Client: The target is Conserved protein.

Target sequence: MNTVEKLLALDAGRLEMPNKEVTLKLGKLGGAKVTFLCKAVSPEKMAKIQDNLIEISKKGNIQGTNMGKNKVLTVMEGCSDTFRNKDLLEHFNAPTPKELINKLLLAGEIDELYNTINELNGYEQDEEEEEEIKNL

Starting binder: GMSMREMFKELLKQLAKQAKDPKVKKILEKLIERAADAGKNSKKIFRLFNSLDRLQKAARRKAARRRGGDGDDDDDDDDRRRRRN

Consultant: All structures and binding effects here are computed, with a model scoring each interface, rather than measured.

Client: What does p.Lys30Tyr do in the binder?

Consultant: Predicted affinity is lower. Lys30, in helix 2, forms a salt bridge with target Glu132, which neutral tyrosine cannot replace. That may explain the drop, though the variant has no reliable pose. The start remains the running best.

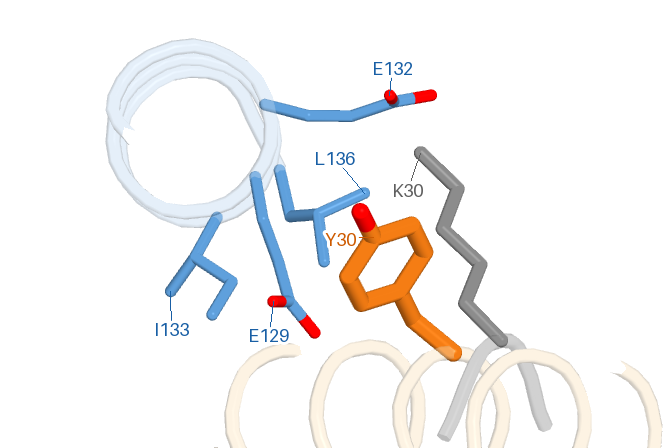
The p.Lys30Tyr change, old side chain gray and new orange, with target Glu129 and Glu132 in blue. Throughout, dashed lines are the polar contacts of just the one model drawn; the discussion ignores those that don't recur across predictions.

Client: And p.Lys30Pro with p.Arg47His?

Consultant: That design is far inferior by the score, and its placement is uncertain. Proline removes the same salt bridge and tends to break helices, while histidine may not reproduce Arg47's packing against target Tyr123 and Glu124.

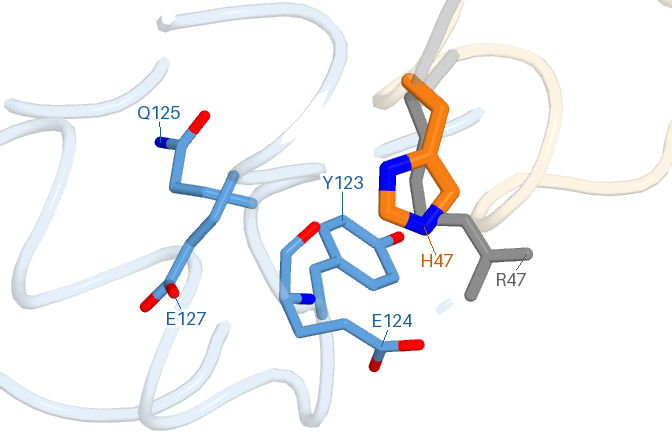
The p.Arg47His change beside target Tyr123 and Glu124.

Client: What about p.Gln14Trp with p.Lys43Phe?

Consultant: Predicted affinity is lower than the start's. Gln14 only grazes target Ile62, and Lys43 rests against target Tyr123. Aromatic rings could suit such neighbours, but without a dependable pose, the contacts don't explain the loss.

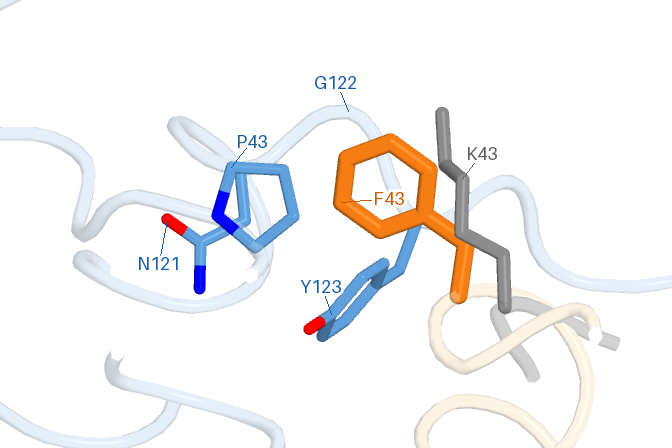
The p.Lys43Phe change near target Gly122 and Tyr123.

Client: How do p.Ile27Val and p.Phe49Leu fare?

Consultant: They give much lower predicted affinity. Ile27 meets target Glu132, Ile133 and Leu136; Phe49 meets target Leu53, Ile54 and Thr65. The new contacts are uncertain, but smaller side chains may underfill both patches.

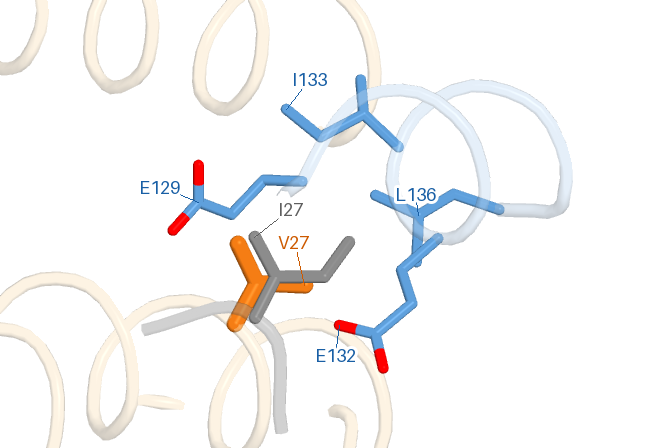
The p.Ile27Val change with target Glu132, Ile133 and Leu136.

Client: Suppose p.Lys30Tyr comes with p.Ala58Tyr?

Consultant: By the score, it is far inferior to the start. No convincing pose emerges. The drop exceeds that of p.Lys30Tyr alone, suggesting that tyrosine is too bulky where Ala58 sits against target Leu136.

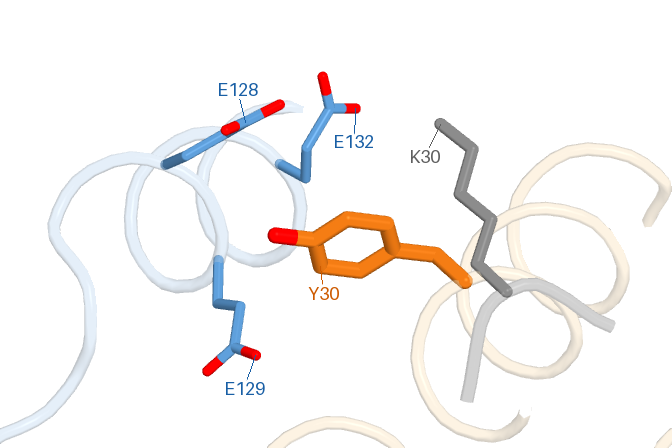
The p.Lys30Tyr change near target Glu128, Glu129 and Glu132.

Client: What happens with p.Val24Ile and p.Asp53Ile?

Consultant: Predicted affinity is far lower, with no trustworthy arrangement. Val24 touches target Leu136, while Asp53 lies against target Met67 and pairs with target Lys71. Losing that salt bridge is a plausible cost, though neither change is isolated.

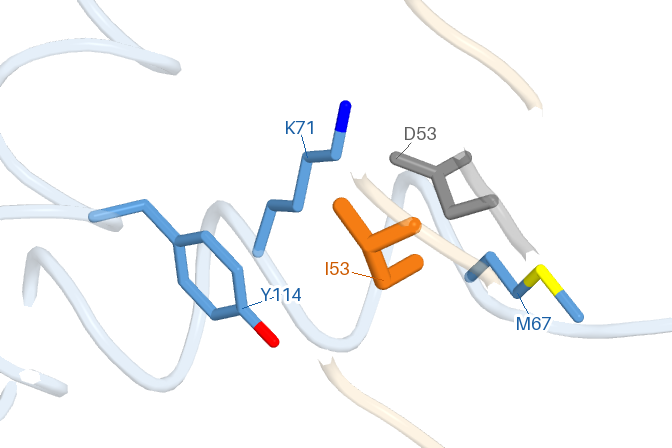
The p.Asp53Ile change with target Met67, Lys71 and Tyr114.

Client: And p.Ile27Ala together with p.Leu31Asp?

Consultant: The score puts this design far below the start. Its pose is unresolved, but alanine probably gives up much of Ile27's packing. Aspartate also brings a negative charge where Leu31 touches target Glu129, inviting repulsion.

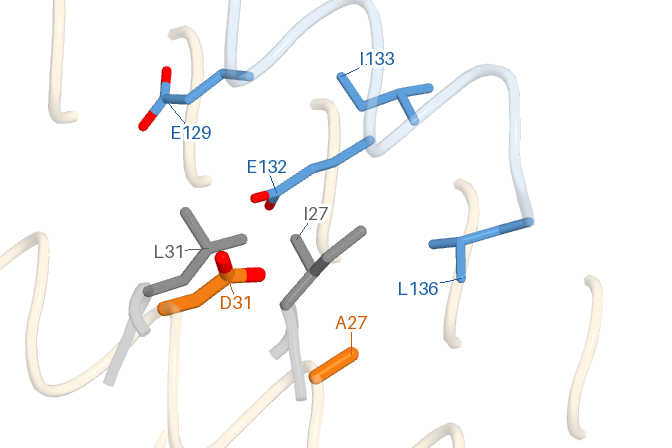
The p.Ile27Ala and p.Leu31Asp changes with target Glu129, Glu132, Ile133 and Leu136.

Client: What of p.Met7Phe with p.Phe49Leu?

Consultant: It is inferior by the score. Flexible Met7 lies against target Ile54 and Ile56, and Phe49 shares that Ile54. Reshaping either side chain may spoil the hydrophobic fit, although the model cannot place this variant reliably.

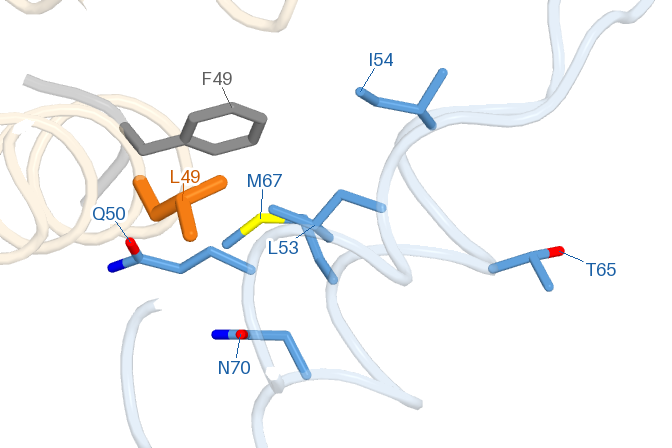
The p.Phe49Leu change among target Leu53, Ile54 and Thr65.

Client: How about p.Glu10Arg and p.Leu55Gln?

Consultant: Predicted affinity is much lower. Glu10 contacts target Ile62, and Leu55 contacts target Ile133. Polar glutamine may suit that greasy partner poorly, but the charge reversal could also matter, and the new contacts are unclear.

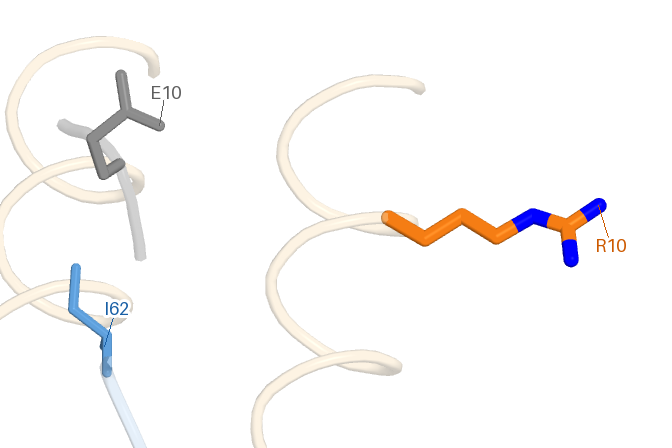
The p.Glu10Arg change, overlaid on the earlier design's pose, beside target Ile62.

Client: And p.Arg47His paired with p.Leu48Glu?

Consultant: This pair is far inferior by the score and lacks a credible pose. Histidine may weaken packing against target Tyr123 and Glu124. Leu48 has no consistent target contact, so a charge there might instead disturb the binder's fold. The start is still the running best.

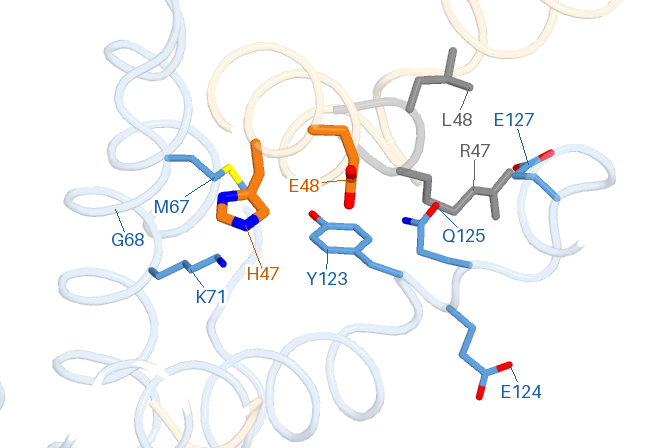
The p.Arg47His and p.Leu48Glu changes, overlaid on the earlier pose, with target Met67, Lys71, Tyr123 and Glu124.

Client: What do p.Arg47Glu and p.Arg67Ala give?

Consultant: Higher predicted affinity, so both enter the running best. Glu47, in helix 3, keeps arginine's packing against target Tyr123 and Glu124 and adds a hydrogen bond to the latter's backbone, which may outweigh their like charges. Binder Ser51 also switches its hydrogen bond from target Glu130 to Glu129. Binder position 67 makes no lasting target contact either way, but its contribution cannot be separated.

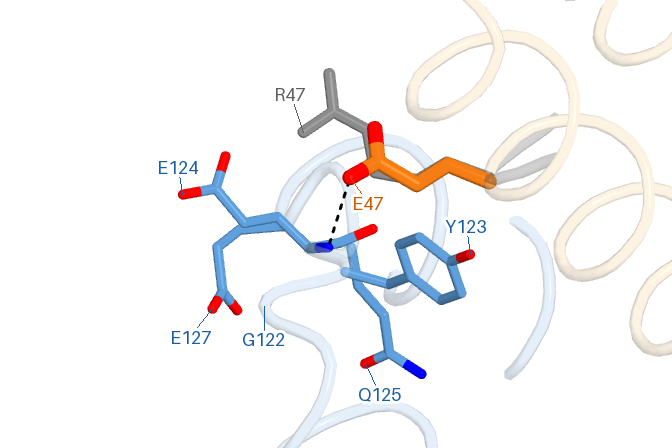
The p.Arg47Glu change beside target Tyr123 and Glu124.

Client: On that background, what does p.Lys62Arg do?

Consultant: Predicted affinity is essentially unchanged, and Lys62 stays. Both long, positive side chains lean on target Leu136, apparently doing the same job.

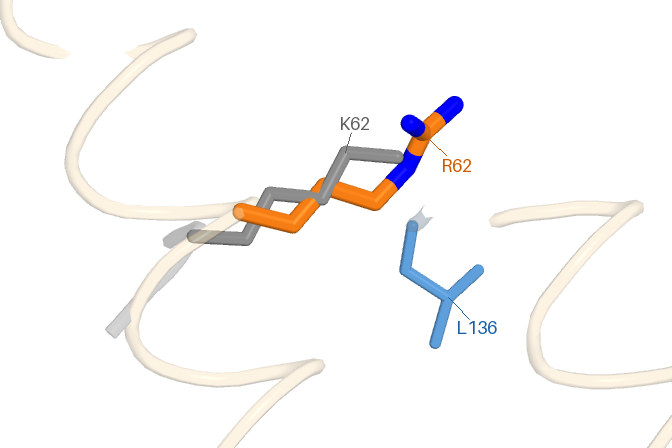
The p.Lys62Arg change next to target Leu136.

Client: What about p.Arg34Glu with p.Ala58Val?

Consultant: The design is inferior to the running best by the score. Arg34's salt bridge with target Glu129 gives way to a negative charge near target Asp126 and Glu129. Val58 keeps the contact with target Leu136 and adds Ile133. Repulsion seems the likelier cause, though valine may contribute.

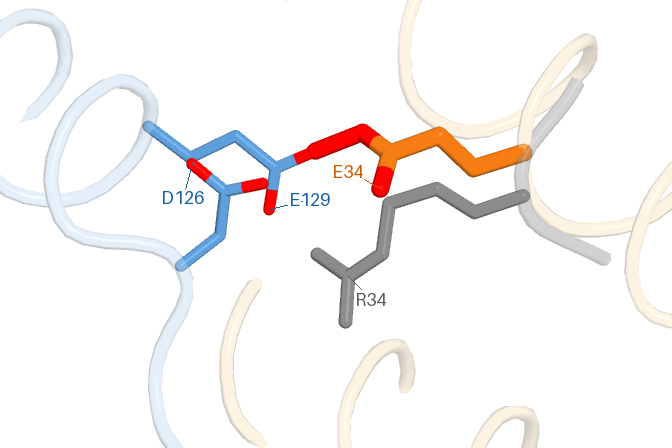
The p.Arg34Glu change with target Asp126 and Glu129.

Client: And p.Leu11Asn?

Consultant: Predicted affinity is lower. Leu11 nestles against target Ile62 and Gly64, whereas polar asparagine finds no steady partner. Binder Met4, Met7 and Glu10 also lose contacts with target Asp51, Ile54 and Ile62, respectively, suggesting that leucine anchors helix 1.

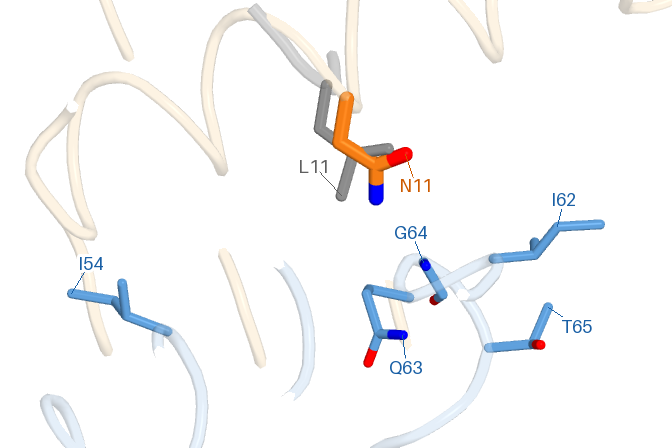
The p.Leu11Asn change near target Ile54, Ile62 and Gly64.

Client: How does p.Ile27Leu with p.Ser51Glu compare?

Consultant: It is far inferior by the score, and its binding geometry is uncertain. Leucine reshapes Ile27's hydrophobic surface, while glutamate replaces Ser51's hydrogen bond to target Glu129 with a potentially repulsive charge.

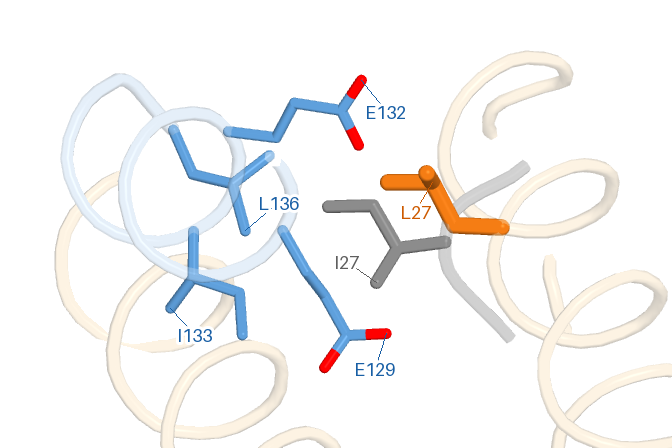
The p.Ile27Leu change, overlaid on the earlier pose, with target Glu132, Ile133 and Leu136.

Client: And p.Ile27Leu alone?

Consultant: Predicted affinity is higher, making this the running best. Leu27 still touches target Glu132 and Ile133 but no longer Leu136, and binder Met4 loses target Asp51, so the contacts don't explain the gain. The comparison does implicate p.Ser51Glu in the previous drop.

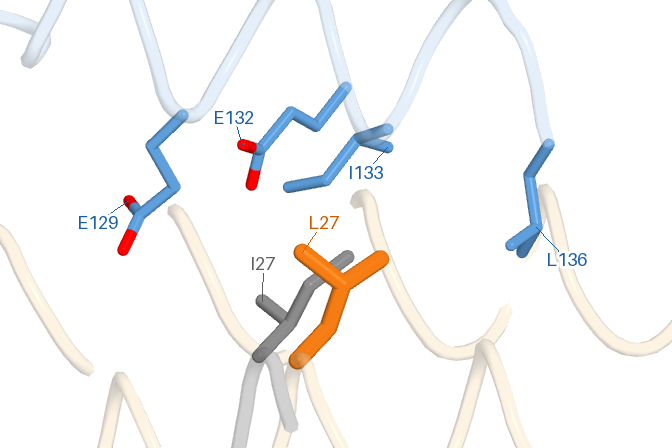
The p.Ile27Leu change beside target Glu132, Ile133 and Leu136.

Client: What comes of p.Met4Glu and p.Arg34Lys?

Consultant: This design is superior by the score, and both changes are kept. Met4 only brushes target Ile54, whereas Glu4 lies against target Asn52, Leu53 and Ile54 and hydrogen-bonds to their backbone. Arg34 touches target Asp126 and forms a salt bridge with Glu129; Lys34 bridges to both. Binder Leu27 also gains target Leu136, and binder Phe49 gains target Met67. Either change, or both, could account for the improvement.

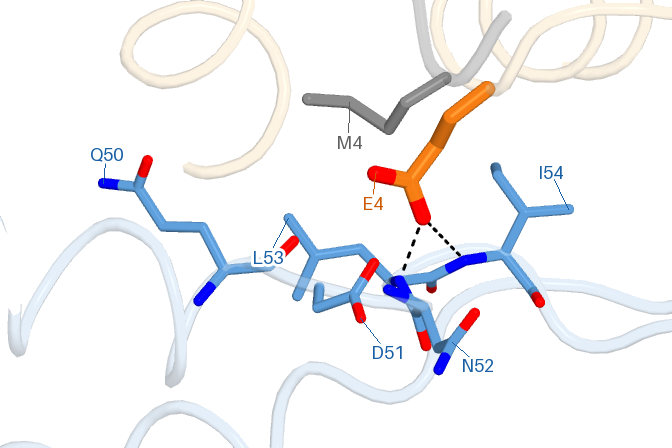
The p.Met4Glu change alongside target Asn52, Leu53 and Ile54.

Client: Which design is best overall?

Consultant: That last one, carrying p.Met4Glu, p.Ile27Leu, p.Arg34Lys, p.Arg47Glu and p.Arg67Ala. Its predicted affinity is far higher than the start's, and its interface is modelled with confidence.

Final binder: GMSEREMFKELLKQLAKQAKDPKVKKLLEKLIEKAADAGKNSKKIFELFNSLDRLQKAARRKAARRAGGDGDDDDDDDDRRRRRN

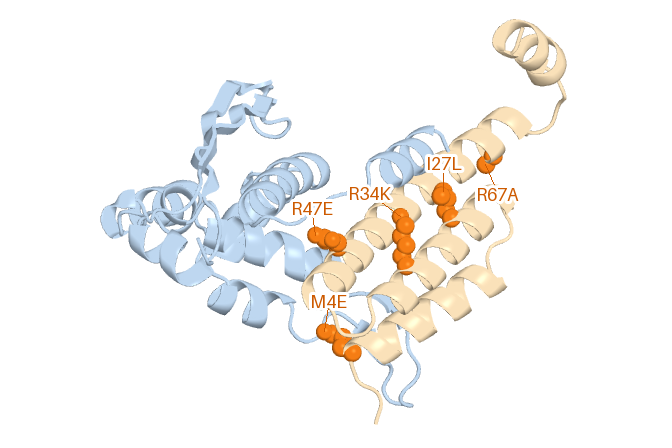
The whole final complex, target pale blue and binder pale orange, with side chains that differ from the start as orange spheres.

Client: What does this target want from a binder?

Consultant: The predictions favor covering two hydrophobic patches. Binder Met7, Phe8, Leu11, Phe46 and Phe49 cover the region around target Leu53, Ile54 and Ile62. Binder Val24, Leu27, Leu55 and a small residue at 58 meet target Ile133 and Leu136.

Around these, they favor positive side chains at binder positions 30, 34 and 54, facing the target's acidic stretch from Asp126 to Glu132, and binder Asp53 opposite target Lys71. Glutamates at binder positions 4 and 47 reach the target's backbone, while small, neutral Ser51 hydrogen-bonds to target Glu129.

They disfavor asparagine at binder position 11, tyrosine at 30 and glutamate at 51. Less certainly, because the changes come in pairs, they argue against acids at 31, 34 or 48, proline at 30, smaller residues at 27 or 49, a polar residue at 55 and a bulky ring at 58.